Reading a helical binder against a TerB family protein

The most distinctive residue at this site is a glutamate, the one acidic side chain in a patch whose other charged residues are all positive. It sits in a loop beside a greasy surface, so a binder here has to satisfy both oil and charge. The target is a bacterial tellurite resistance protein of the TerB family, possibly one domain of it.

Target sequence: MLDKFFALIADMAGERQETFEAGDYRVAAAALLVHVMTVDGDVAPVELAKLKIILSRGFTLGAHDTELLIEAATNAENEAVDLTTFTAVLVRKLDETERRRIVEMMWSLVLADGEAHEFEEAVVARAADLLGVPQAGAQRPEGV

That glutamate is Glu15. Around it lie Phe6, Ile9, Met12 and Ala13 on the target's helices, and Leu61 and Gly62 in a second loop. Further along come the positive residues Lys50, Lys52 and Arg57.

The binder is a small helical protein of 69 residues.

Starting binder sequence: PSKEEIEVMIIDLEFPLDESRFLISKLRDRIANAPPSDTEEIFMFKTAISALETLIRFIKEEIKILKQQ

The two are predicted to dock like this:
């Protein structure tokens, strides 16, 4: 019910629906997060809730646009051969500081339960390497 | 409920809390940009803000209760 309430208020506020094309760097970043979240199989509702918060805050999106971004990212992740599809977009469009922020978002997702699994850590480390983020800056953030 | 289950419940509440704050910000922008003569429209925006502020208070109280467990 809250979804319908928020949608009504968003429409009243004149919020325009975002269009997330495959080349949008936000889709590439979200696809990396979706990949990390889904690498071990089933996605719990709480993991999706964490992803929504990270993307909503990270890109300053309302709830509806966050759901659209996740849908676009999930489709892109399902179609991709490997992570280089997404990291290439981010390297091309973002500077090092912005790419480091994407890696920090990935760490925030995998550390939400306190500790990342070894497989999740490996995926984040590989993504950081592909993004050209220095190894010292690719480590888990302090205080997450 | 376990400590982990409580943390999950708190995370589930953070999203509607954030969304409520986001929408209040957007409605305030609409009020600031509306011609003063649009009294019915401004009233609707203020009413929606009041409803969202009430929801925020409810969500914050639930989070507070969960953190005390």
């Amino acid at each position: 019910m809250l979804d319908k309430f928020f949608a009504l208020i968003a429409d009243m506020a004149g919020e325009r629906q975002e269009t997330f094309e495959a080349g949008d760097y936000r889709v590439a970043a979200a696809a990396l997060l979706v990949h990390v979240m889904t690498v071990d199989g089933d996605v719990a509702p709480v993991e999706l809730a964490k992803l929504k918060i990270i993307l909503s805050r990270g890109f300053t999106l309302g709830a509806h646009d966050t759901e659209l971004l996740i849908e676009a990212a999930t489709n892109a992740e399902n179609e991709a051969v490997d992570l280089t599809t997404f990291t290439a977009v981010l390297v091309r469009k973002l500077d090092e500081t912005e790419r480091r922020r994407i890696v920090e978002m990935m760490w925030s997702l995998v550390l939400a339960d306190g500790e990342a699994h070894e497989f999740e850590e490996a995926v984040v480390a590989r993504a950081a390497d592909l993004l050209g983020v220095p190894q010292a800056g690719a480590q888990r953030p302090e205080g997450v | 409920p376990s400590k982990e289950e409580i943390e999950v419940m708190i995370i589930d509440l953070e999203f509607p809390l954030d969304e409520s704050r986001f929408l209040i910000s957007k409605l305030r922008d609409r009020i600031a940009n509306a011609p003063p003569s649009d009294t019915e429209e401004i009233f609707m925006f203020k009413t929606a803000i009041s409803a969202l502020e009430t929801l925020i208070r409810f969500i914050k109280e639930e989070i507070k209760i969960l953190k005390q467990q």

Its first helix does most of the work. Leu23 and Leu27 cover the greasy patch, Asp18 pairs with target Arg57, and the side chain of Arg30 hydrogen-bonds to the target backbone at Met12 and Ala13. The second helix adds Met44, Phe45, Ala48, Leu52 and Leu55. Every structure and every outcome here is computed; nothing has been measured in a laboratory. I call the best design so far the baseline, and each mutant is compared with it.

The first mutant is D12N. Asp12, on the binder's first helix, only grazes target Ala49. According to the prediction, the D12N variant binds the target no differently from the baseline, which stays as it is. Asn12 grazes the same alanine. Losing a charge probably matters little where the side chain makes so little contact.

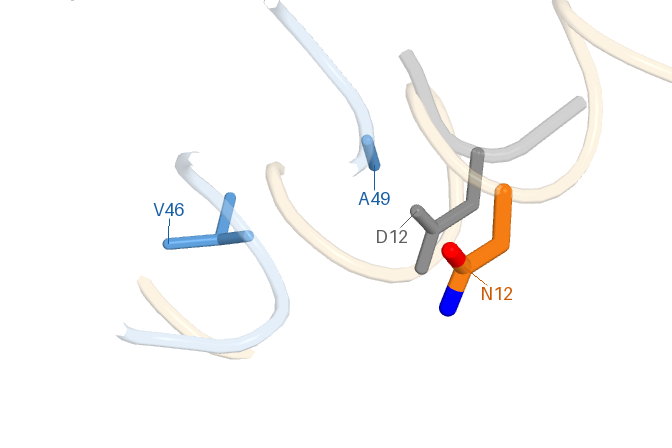
Close-up of D12N near target Val46 and Ala49, with the old side chain gray, the new one orange and the target's residues blue. The close-ups each come from a single predicted structure, whose polar contacts are dashed; the description keeps to bonds found in a majority of the models.

The next mutant combines F15M, P16D and E61K. Phe15 packs against target Lys52, Ile53 and Ala63, Pro16 sits on Phe6, and Glu61, on the second helix, has no steady target contact. Together, F15M, P16D and E61K appear highly beneficial to predicted binding, and this becomes the baseline. Met15 keeps the contacts of Phe15, Asp16 touches Leu2 as well as Phe6, and Lys61 still touches nothing steadily. Some contacts from Glu19 and Phe22 are even lost. Proline fits poorly inside a helix, so removing it may help, but the three mutations can't be separated.

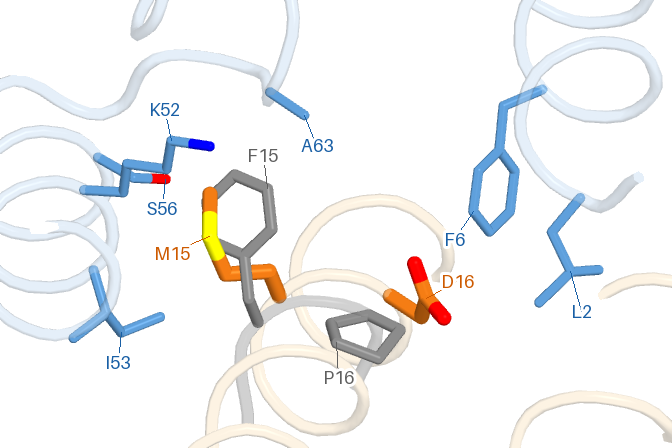
Close-up of F15M and P16D with target Leu2, Phe6, Lys52, Ile53, Ser56 and Ala63.

Now E14D. Glu14, on the first helix, lies just within reach of target Ile53 and Arg57. Provided E14D is present, the binder's hold on the target is predicted to loosen, and the baseline stays. Asp14 makes the same marginal contacts, so they don't explain the drop. One possibility is that the shorter acid is less able to approach Arg57.

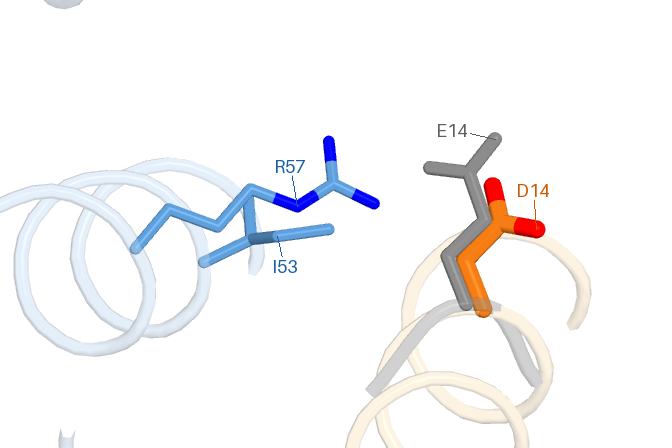
Close-up of E14D with target Ile53 and Arg57.

Back to position 16, with D16F. Asp16 rests against target Leu2 and Phe6. Scored by the model, the D16F variant gets the verdict inconsequential, and Asp16 remains in the baseline. Phe16 meets the same two residues. Greasy contact gained is perhaps offset by the cost of exposing an aromatic ring to water.

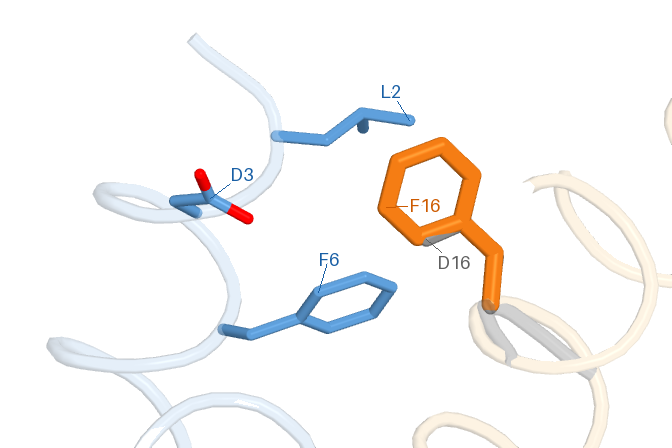
Close-up of D16F with target Leu2, Asp3 and Phe6.

On the second helix we try F45Y. Phe45 packs against target Met12. F45Y is likely, relative to the baseline, neutral for binding the target, so nothing is carried forward. Tyr45 keeps the Met12 contact. The two side chains share an aromatic ring, and the added hydroxyl finds no new partner.

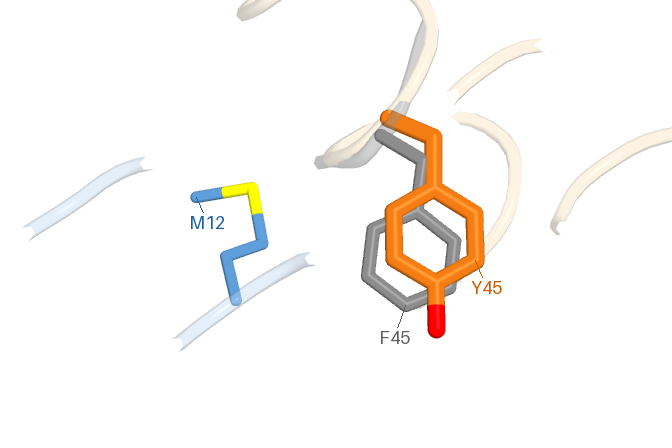
Close-up of F45Y with target Met12.

Next comes F22H, on the first helix, where Phe22 lies against target Glu15. The predicted effect of F22H on binding, judged against the baseline, is an improvement, and His22 joins the baseline. It still packs on Glu15 and now hydrogen-bonds to it, while Lys26 loses its own contact there. The likely reason is polarity: histidine can answer an acid in a way phenylalanine can't.

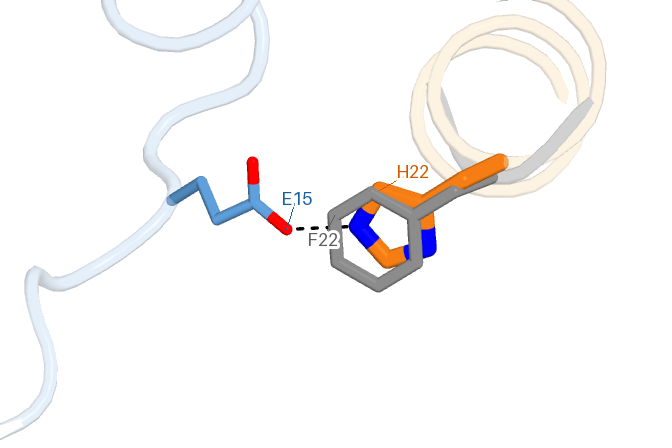
Close-up of F22H with target Glu15.

We return to position 45 with F45A, which cuts the side chain facing target Met12 down to a methyl group. According to the prediction, the F45A variant binds the target no differently from the baseline, which is kept. Ala45 only brushes Met12, and Arg30 loses its packing on Ala13. The contact from Phe45 seems to contribute little.

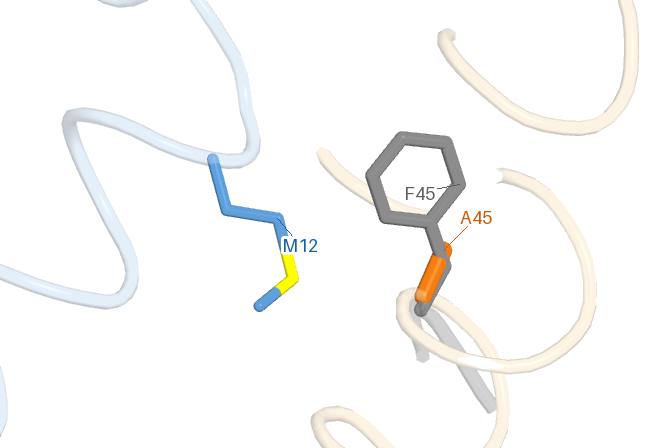
Close-up of F45A with target Met12.

The next mutant carries D16V, H22N and A48I. Asp16 packs on target Leu2 and Phe6, His22 hydrogen-bonds to Glu15, and Ala48, on the second helix, lies lightly against Ile9 and Met12. The combination appears strongly detrimental to predicted binding, and the baseline stands. Val16 keeps its contacts and Ile48 packs on Ile9, but Asn22 hardly reaches Glu15. Leu27 loses Met12, and Leu52 loses Phe5 and Phe6. The larger side chain at 48 may disturb the packing, though no single mutation can be blamed.

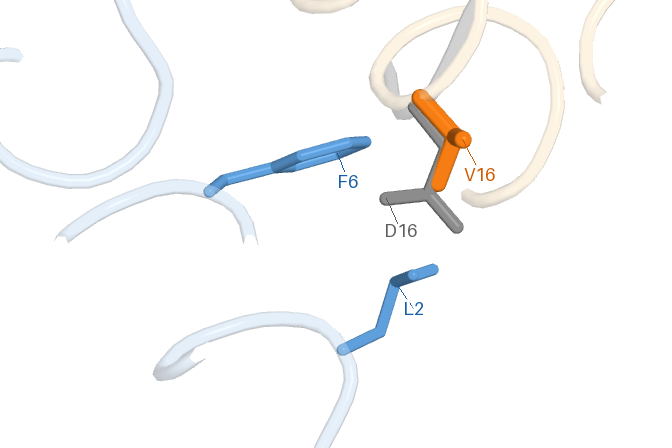
Close-up of D16V with target Leu2 and Phe6.

Now E19D. Glu19, on the first helix, packs on target Phe6 and sits near Glu15, acid beside acid. Provided E19D is present, the binder's hold on the target is predicted to hold steady, and Glu19 stays in the baseline. Asp19 touches Phe6 and Gly62, and its side chain hydrogen-bonds to the backbone of Ala63. These gains bring no predicted benefit, and the contacts don't say why.

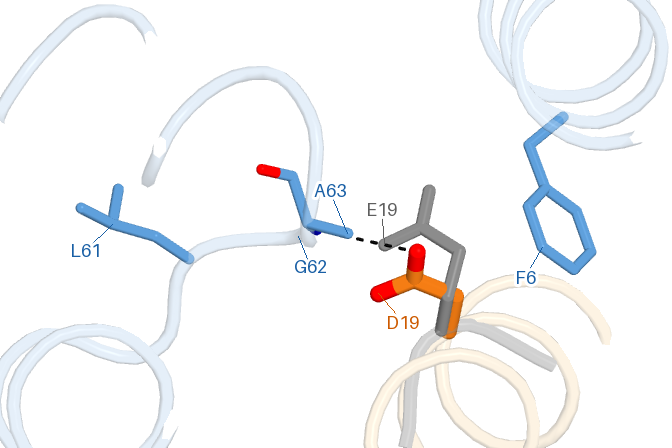
Close-up of E19D with target Phe6, Leu61, Gly62 and Ala63.

F45Y comes round again, this time on a baseline that has His22. Phe45 still packs on target Met12. Scored by the model, F45Y gets the verdict inconsequential, and the baseline is unchanged. Tyr45 keeps Met12, while Arg30 loses its hydrogen bond to the Met12 backbone. As before, the hydroxyl has no partner on the target.

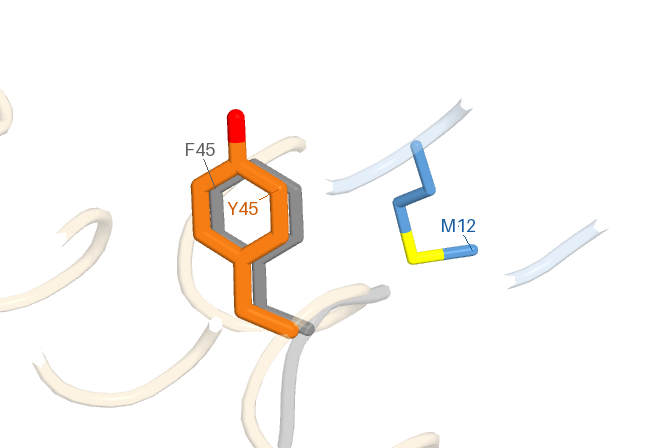
Close-up of F45Y, in the later baseline, with target Met12.

The next mutant is D18E. Asp18, on the first helix, forms a salt bridge with target Arg57. D18E is likely, relative to the baseline, strongly detrimental to binding the target, so Asp18 stays. Glu18 keeps the salt bridge and even packs on Arg57, but Ile11 loses Ile53. Charge is preserved, so the extra length is the natural suspect; perhaps the longer acid fits this spot less well.

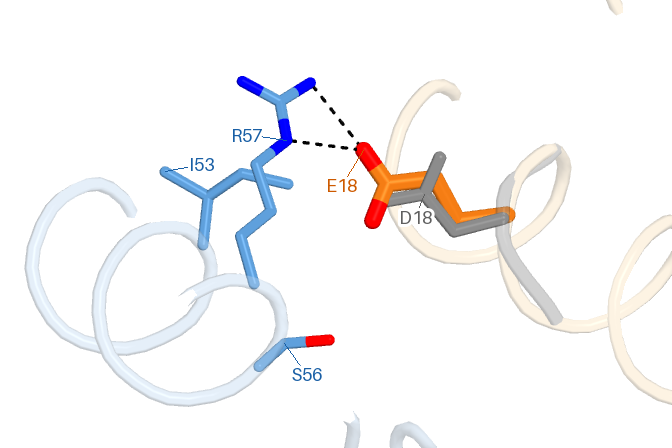
Close-up of D18E with target Ile53, Ser56 and Arg57.

Three mutations come together next: E7L, E14K and L55Y. Glu7 packs on target Val46 and pairs with Lys50, Glu14 lies near Ile53 and Arg57, and Leu55 packs on Leu2, Phe5 and Phe6. The predicted effect of this combination, judged against the baseline, is a large reduction, and none of it is kept. The model can't place the three new residues reliably, so there are no contacts to interpret. Two acids facing positive residues are gone, which may contribute.

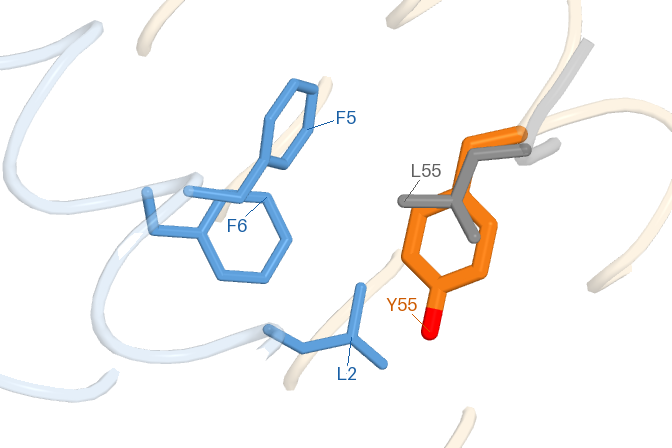
Close-up of L55Y with target Leu2, Phe5 and Phe6.

Another triple follows: E14Q, L27T and R30L, all on the first helix. Glu14 sits near target Arg57, Leu27 packs on Ile9, Met12 and Ala13, and Arg30's side chain hydrogen-bonds to the backbone of Met12 and Ala13. According to the prediction, this variant binds the target worse than the baseline, which remains. Gln14 packs on Ile53, Thr27 scarcely touches the patch, and Leu30 keeps only Ala13. Lost greasy surface and lost hydrogen bonds are both plausible causes, not separable here.

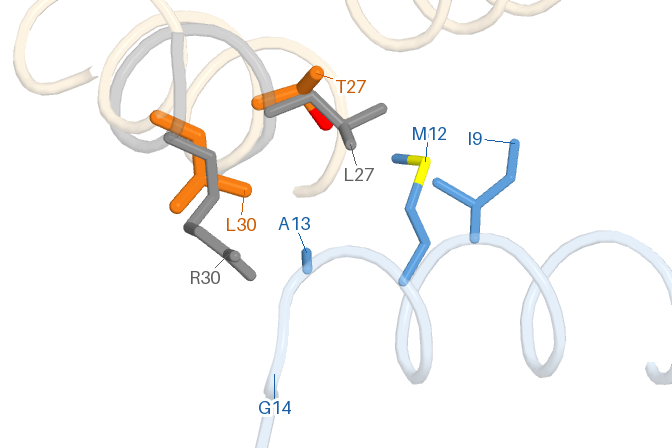
Close-up of L27T and R30L with target Ile9, Met12, Ala13 and Gly14.

At position 19 we now try E19Y. Glu19 packs on target Phe6 with its charge close to Glu15. E19Y appears beneficial to predicted binding, and Tyr19 enters the baseline. It covers Phe6, Leu61 and Gly62 and hydrogen-bonds to Glu15. Nearby, Glu14 now forms a salt bridge with Arg57. An aromatic ring suits this greasy surface, and swapping an acid for a neutral side chain probably eases the repulsion from Glu15.

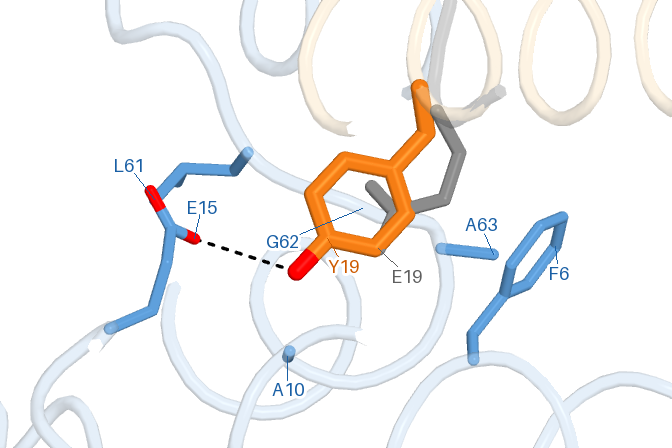
Close-up of E19Y with target Phe6, Ala10, Glu15, Leu61, Gly62 and Ala63.

Near the start of the first helix is E4Y. Glu4 only skims target Val46. Provided E4Y is present, the binder's hold on the target is predicted to loosen greatly, and Glu4 stays. Tyr4 skims the same valine, while Glu14 loses its salt bridge with Arg57. The direct contacts don't account for so large a fall.

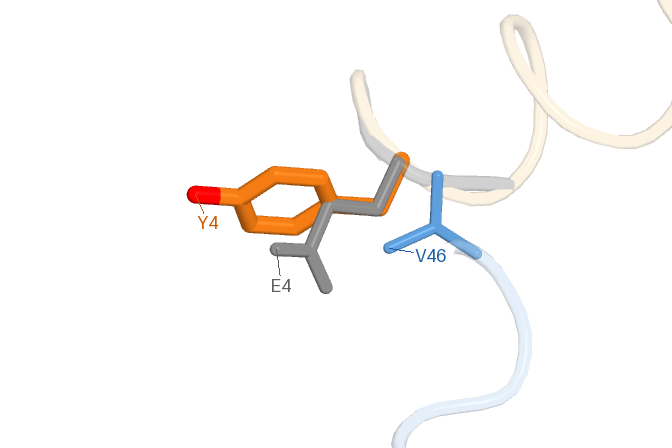
Close-up of E4Y with target Val46.

L23N goes to the middle of the greasy patch, where Leu23 packs on target Phe6, Ile9 and Ala10. Scored by the model, L23N gets the verdict strongly detrimental, and the baseline keeps Leu23. Asn23 holds only Ile9, and Tyr19 loses its hydrogen bond to Glu15. A polar side chain is likely a poor match for this oily surface.

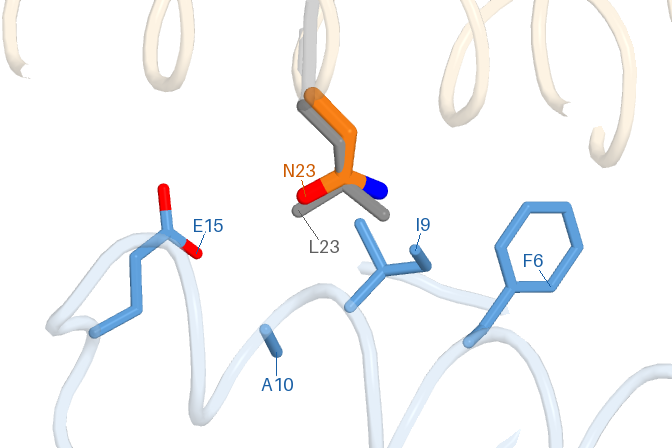
Close-up of L23N with target Phe6, Ile9, Ala10 and Glu15.

L27M is a gentler swap. Leu27 packs on target Met12 and Ala13. L27M is likely, relative to the baseline, detrimental to binding the target, and Leu27 is retained. Met27 touches Ile9 as well as the original pair, but Ala48 loses Met12. Both side chains are greasy, so the cause may lie in shape; the contacts don't settle it.

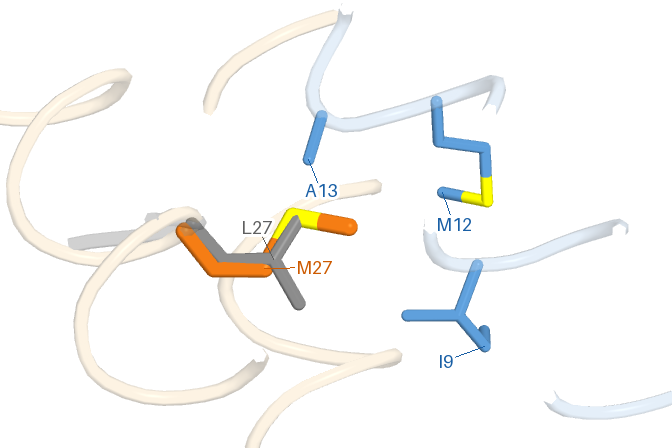
Close-up of L27M with target Ile9, Met12 and Ala13.

The next mutant joins E7R, E14W and L55M. Glu7 pairs with target Lys50, Glu14 with Arg57, and Leu55 packs on Leu2, Phe5 and Phe6. The predicted effect of the combination, judged against the baseline, is a large reduction, so the baseline stands. Arg7 and Trp14 hold no steady contact, and Met55 loses Phe6. Val8 and Ile11 also let go of Ala49. Arginine facing Lys50 sets like charge against like, a probable part of the trouble, though the three mutations remain entangled.

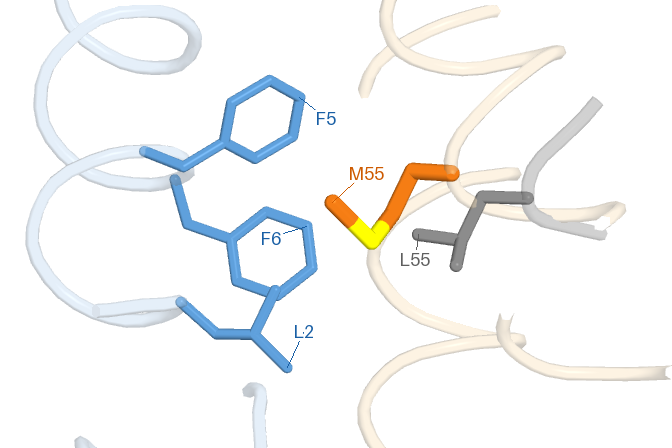
Close-up of L55M with target Leu2, Phe5 and Phe6.

That leaves the E19Y mutant as the best design overall. It carries F15M, P16D, E19Y, F22H and E61K, and is predicted to bind far better than the starting design.

Final binder sequence: PSKEEIEVMIIDLEMDLDYSRHLISKLRDRIANAPPSDTEEIFMFKTAISALETLIRFIKKEIKILKQQ

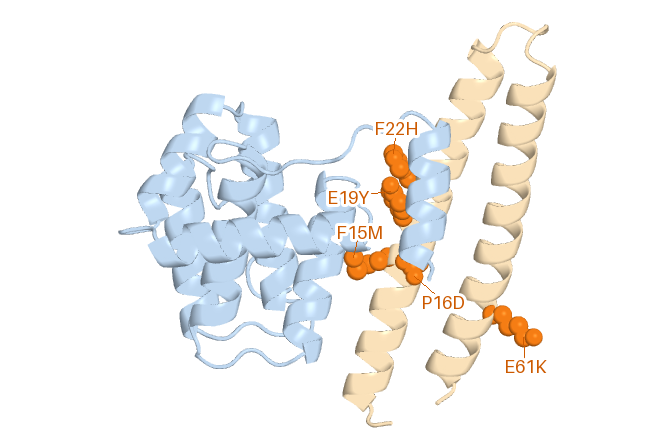
The whole final complex, target pale blue and binder pale orange, with the side chains that differ from the start shown as orange spheres.

So what does this target want from a binder? The predictions favor a greasy core on the first helix: leucine at 23, against target Phe6, Ile9 and Ala10, and leucine at 27, against Met12 and Ala13. Asparagine at 23 is costly, and even methionine at 27 loses ground. Around Glu15 they favor side chains that can hydrogen-bond without adding negative charge: histidine at 22 and tyrosine at 19, where the ring also covers Phe6.

Toward Arg57, they favor acids of particular length: aspartate at 18 and glutamate at 14. Exchanging either for the other acid is predicted to hurt. Glutamate at 7, facing Lys50, and leucine at 55, against Phe5 and Phe6, look worth keeping, but they were changed only in combinations. The same doubt covers Arg30. Glutamate at 4 is also best left alone, for reasons the contacts don't reveal.

Position 45 is forgiving, and position 16 accepts aspartate or phenylalanine equally. Proline there is best avoided on general helix grounds, though its removal was never tested alone. Above all, the predictions advise against polar side chains in the greasy core, and against positive charge facing Lys50 and Arg57.